# Substitutions in a minibinder against a bacterial uracil-DNA glycosylase-like protein

The binder covers a surface made of a short helical stretch and neighbouring loops, several carrying prolines. This patch belongs to a bacterial uracil-DNA glycosylase-like domain-containing protein, and the 76-residue minibinder faces it with helices 1 and 3. All structures and binding effects here are model predictions, so experiments might show something different.

Target sequence: MHCRSFPPIASPGSWVLILGTMPGKVSLREQQYYAHPQNLFWRITAEILGFDATSAYPLRVSSLKDHGVALWDVLQSCTRESSLDADIVAHTIVPNDFGRFFTACPDIRRVCFNGAKAAALYARHVKPFLQDAPTVEYVQLPSTSPANAAIPRADKLRAWSVIKHNA

Starting binder: QLSEEEKRREEFERAKRRFKRSKVMYEELREKGKVTPEDKEALRKLEEAFERGELSPEEKELMFELAFKLFEKLDQ

Computed backbone of the complex, before any changes:
């Protein structure tokens, strides 16, 4: 199954970038970030930033942008045998162009990974090839995926609070 | 202890590299027929500023605005 990620949600003043690996099956079908109803991303970010997680997707997107939060994935395309990141076929990986992204969004100070796989792929396929290294803090966050049931919601909320400006 | 001159030189060289990347985005869009007269004029103004050896605050803002517009167009 050939997968292509979405354009980023961003504004020129974005200060934090959140990265997953690649959208899951439900998200690709719906053409919306984190569309799986059991993924906690929207509930967690809504609670931290103070917006309504049940509002229409465009309003949720606007709320992220209003708080200076950019959203993207590490991979531009890959072949995957299921919706799980573990099923990504390694030799098919094409990363997104983060050099262009950081040029477009020069105020990014923090890059947060939604799960360990995103962090690992970025470290392998992106970071060694960035020419101008902005001063960016890299933070790995507990995955919002339903597969990450071991970490309680309250602990996810505490870890994810780093996406709130000046906290 | 870097001098004020050395700090300005470093900032200017970083800006120049950022602009170089914006020009690459611009050229790609031009080949696709997606640049506007406003994009072309912004590029021209910034080239002149870099030839002068410094950017005004307004020119820095223009550089960042252009980069974001070009990135958005490429990402469609």

Each step alters the baseline, meaning the best design so far, and is compared with it. Substituted positions always belong to the binder.

## Step 1: R to K at position 18, A to R at 67, F to Y at 68

R18 on helix 1 hydrogen-bonds to the target's F102 backbone and rests against P106. On helix 3, A67 meets the target's T103, while F68 contacts A10, S11, P12, A104 and C105. Computed binding goes down sharply. The variant cannot be placed reliably, and no single substitution can take the blame.

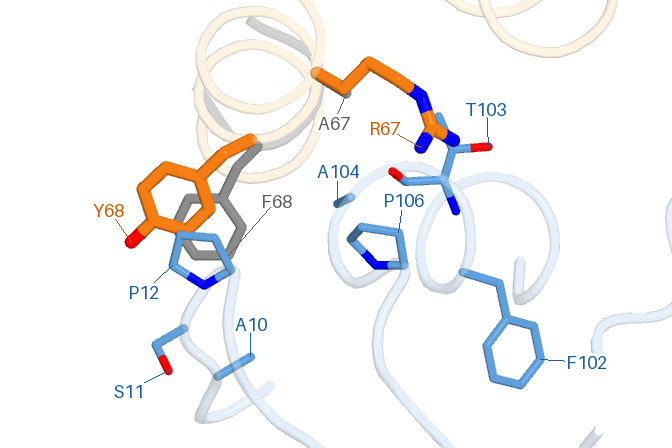
Binder substitutions A to R at 67 and F to Y at 68, overlaid on the baseline pose, with old side chains gray, new ones orange and target residues, including P12 and T103, blue. Throughout, dashed lines are the polar contacts of just the one model drawn; the text goes by what most predictions agree on, which may be fewer bonds.

## Step 2: M to Y at position 25

M25 on helix 1 lies against the target's R100. With tyrosine, computed binding goes far down and the binder's placement becomes uncertain. A rigid ring may not fit where flexible methionine does.

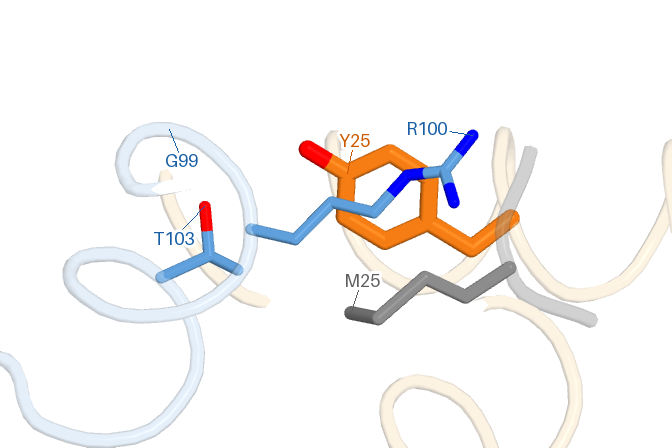
M to Y at position 25, with target G99, R100 and T103.

## Step 3: R to H at position 21

From helix 1, R21 makes a hydrogen bond to the target's T103 and a salt bridge with D132. Histidine sends computed binding down. No dependable pose emerges, but this shorter, mostly neutral side chain probably cannot maintain both interactions.

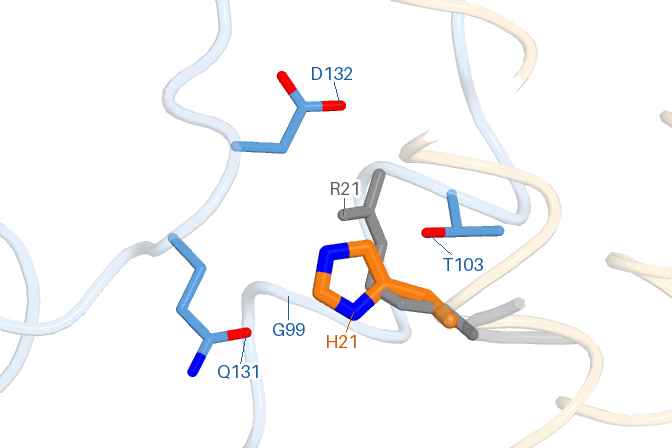
R to H at position 21, with target T103 and D132.

## Step 4: F to Y at position 68

F68 touches the target's A10 to P12 loop, along with A104 and C105. Computed binding goes down, leaving no trustworthy pose. The added hydroxyl may be costly to bury. The loss is smaller than in step 1, suggesting that at least one other substitution there also hurts.

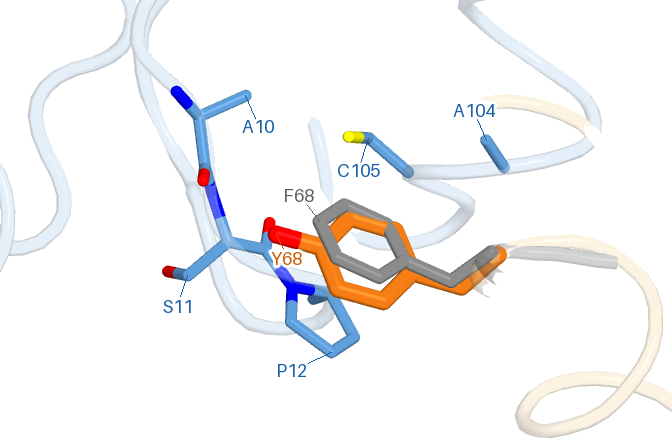
F to Y at position 68 on the baseline pose, with target A10, P12 and A104.

## Step 5: F to Q at position 68

The same ring, between the target's P12 and A104, now gives way to an amide. Computed binding goes down steeply. The new contacts are uncertain, but both replacements suggest that this site prefers a wholly nonpolar ring. The starting design remains the baseline.

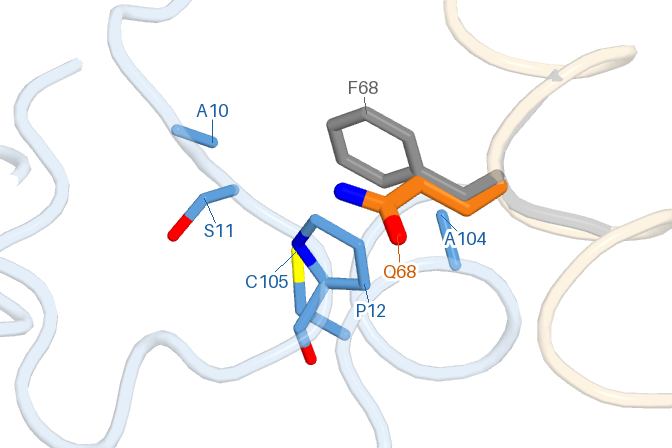
F to Q at position 68 on the baseline pose, with target A10, P12 and A104.

## Step 6: D to L at position 75

D75, near the end of helix 3, rests on the target's P7. Computed binding goes up, and the substitution is carried forward. Leucine contacts the neighbouring P8. Prolines offer a carboxylate no hydrogen-bond donor, so removing the charge plausibly helps.

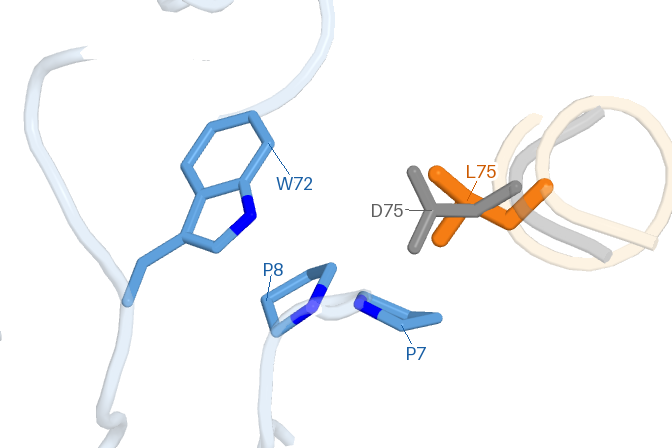
D to L at position 75, with target P7, P8 and W72.

## Step 7: L to F at position 74

L74 on helix 3 leans against the target's R100. Phenylalanine takes computed binding up and joins the baseline. Its partner is still R100, whose long chain and flat, positive tip may pair better with an aromatic face.

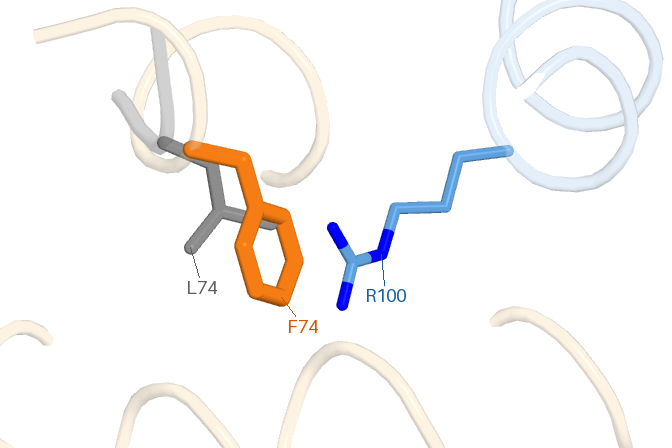
L to F at position 74, with target R100.

## Step 8: S to I at position 22

S22 on helix 1 only grazes the target's T103. Computed binding goes up, so I22 is kept. Isoleucine also just grazes T103, and the binder's A67 loosens its contact with that residue. The contacts do not explain the gain.

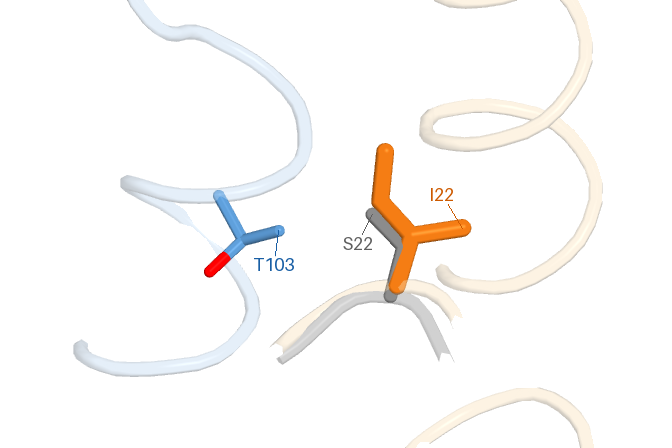
S to I at position 22, with target T103.

## Step 9: E to K at position 28, D to M at 39, F to Y at 74

E28 on helix 1 forms a salt bridge with the target's R100, which the binder's F74 also touches. D39 on helix 2 has no lasting target contact. Computed binding goes down heavily, with no reliable placement. Repulsion between lysine and R100 is a plausible cause, though this step does not isolate it.

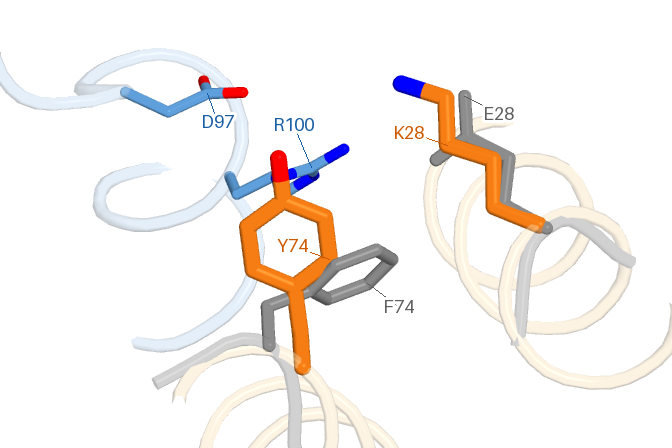
E to K at 28 and F to Y at 74 on the baseline pose, with target D97 and R100.

## Step 10: A to L at position 67

A67 now only brushes the target's T103 and A104. With leucine, computed binding goes a long way down. The binder adopts a different pose, with L67 against the target's P12. A light contact need not mean spare room: alanine's small size may let helix 3 sit close.

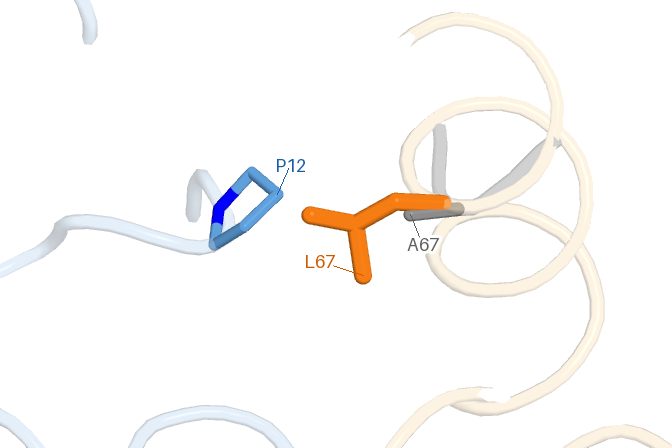
A to L at position 67, with target P12 and the old binder overlaid on the new pose.

## Step 11: R to F at position 21, I to V at 22, F to W at 71

R21 engages the target's T103 and D132, and I22 skims T103. F71 on helix 3 nestles among the target's P8, W72, R100, F101 and A104. Computed binding goes down sharply, and the pose is uncertain. Lost polar bonds at 21 or crowding at 71 could contribute, but the effects cannot be separated.

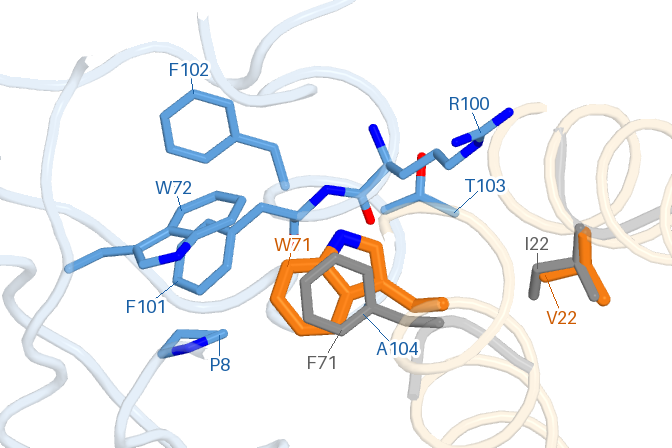
I to V at 22 and F to W at 71 on the baseline pose, with target P8, W72, F101 and T103.

## Step 12: R to T at position 18

In this baseline, R18 lies along the target's P106. Threonine brings computed binding down. It loses P106 and scarcely reaches the target's T103, although the binder's A67 settles back against T103. Arginine's length seems to matter.

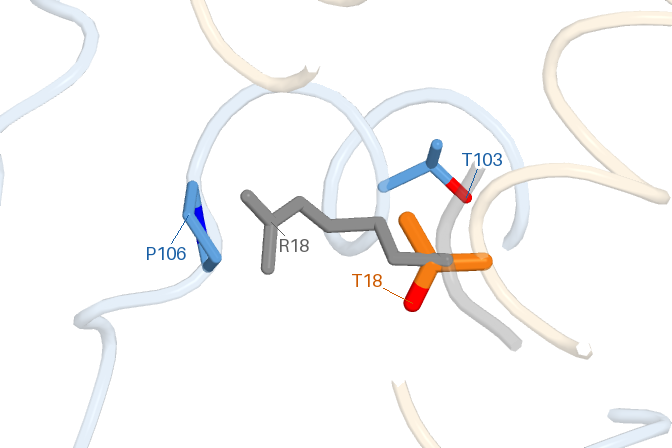
R to T at position 18, with target T103 and P106.

## Step 13: R to S at position 17

R17 on helix 1, initially salt-bridged to the target's D132, now makes only glancing contact with it. Computed binding holds about level, and the baseline keeps arginine. Serine's contact with D132 is similarly faint, suggesting that this position contributes little.

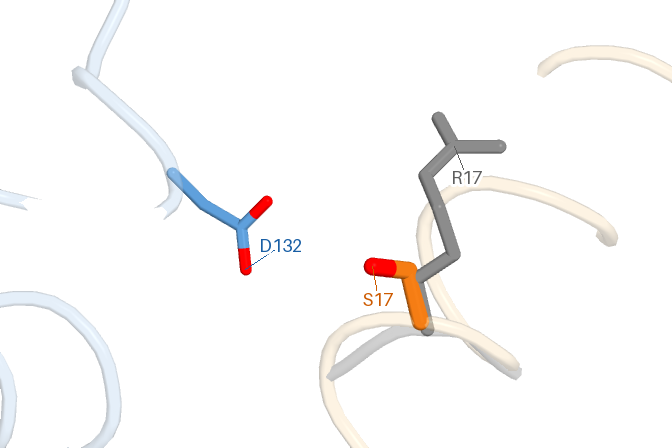
R to S at position 17, with target D132.

## Step 14: A to Y at position 67

A67 sits lightly beside the target's T103 and A104. Tyrosine drives computed binding far down. It touches the target's P12 and hydrogen-bonds to the A104 backbone, but in an altered pose. As with leucine, bulk appears to displace the binder at a cost that new contacts do not repay.

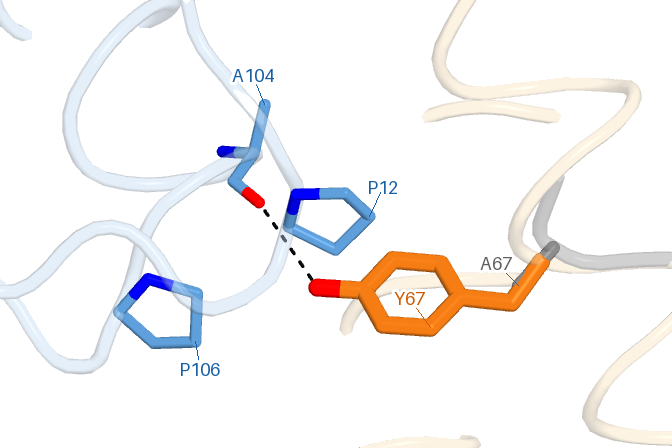
A to Y at position 67, with target P12, A104 and P106 and the old binder overlaid on the new pose.

## Step 15: R to V at position 18

R18 again begins against the target's P106. This time computed binding goes down steeply. As with threonine, the P106 contact gives way to a faint one with T103, which the binder's A67 meets more closely. Both replacements are probably too short, but the contacts do not explain why valine fares worse.

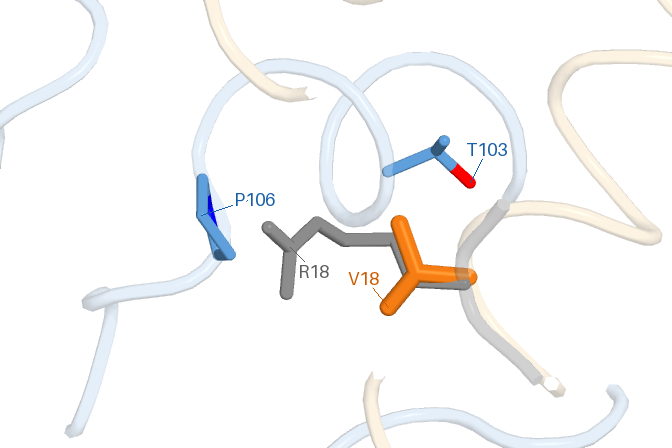
R to V at position 18, with target T103 and P106.

## Step 16: E to D at position 28

E28 pairs its negative charge with the target's R100. Computed binding is essentially unchanged, so glutamate stays. Aspartate preserves the salt bridge, suggesting that charge matters more here than length.

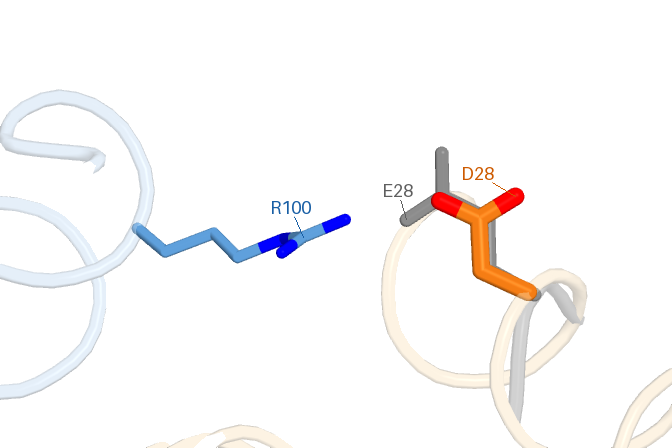
E to D at position 28, with target R100.

## Step 17: R to N at position 17, F to A at 64, L to Q at 75

R17 skims the target's D132, while on helix 3, F64 rests on the target's P106 and L75 on its P8. Computed binding goes up, and all three substitutions are kept. N17 and A64 have no persistent target contacts, whereas Q75 spans P7 and P8. Glutamine, uncharged like leucine, may suit those prolines, but the gain belongs to the combination.

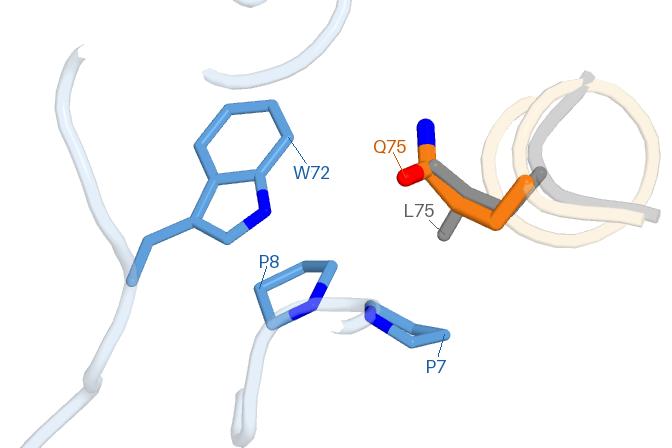
L to Q at position 75, with target P7, P8 and W72.

## The resulting design

The best design carries N17, I22, A64, F74 and Q75. Its computed binding is far above that of the start, and its interface is predicted with confidence.

Final binder: QLSEEEKRREEFERAKNRFKRIKVMYEELREKGKVTPEDKEALRKLEEAFERGELSPEEKELMAELAFKLFEKFQQ

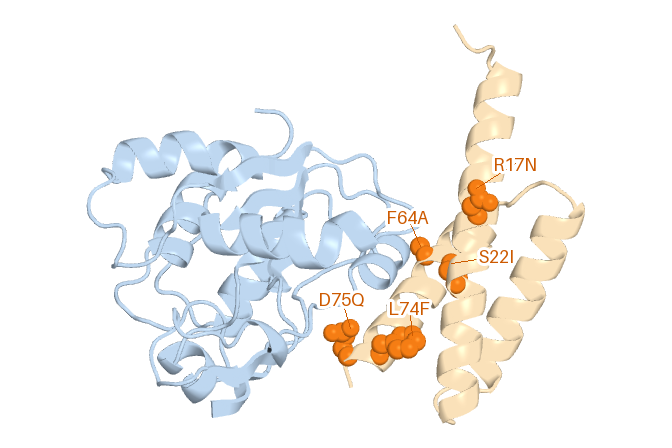
The final complex, with the target pale blue, the binder pale orange and side chains that differ from the start as orange spheres.

## What this target wants from a binder

The predictions favor a nonpolar centre on helix 3: F68 against the target's A10 to P12 loop, F71 among its P8, W72, F101 and A104, and F74 on its R100. Position 67 does best small, and position 75 appears to prefer an uncharged side chain.

On helix 1, they favor reach and complementary charge: a long R18 for the target's P106, R21 for its T103 and D132, and flexible M25 plus an acid at 28 for its R100. The best design manages without large side chains at 17 and 64.

The predictions argue against bulk at 67, polar groups at 68, tyrosine at 25, histidine at 21 and short branched residues at 18. Lysine at 28 and tryptophan at 71 are also suspect, although each appears only alongside other substitutions.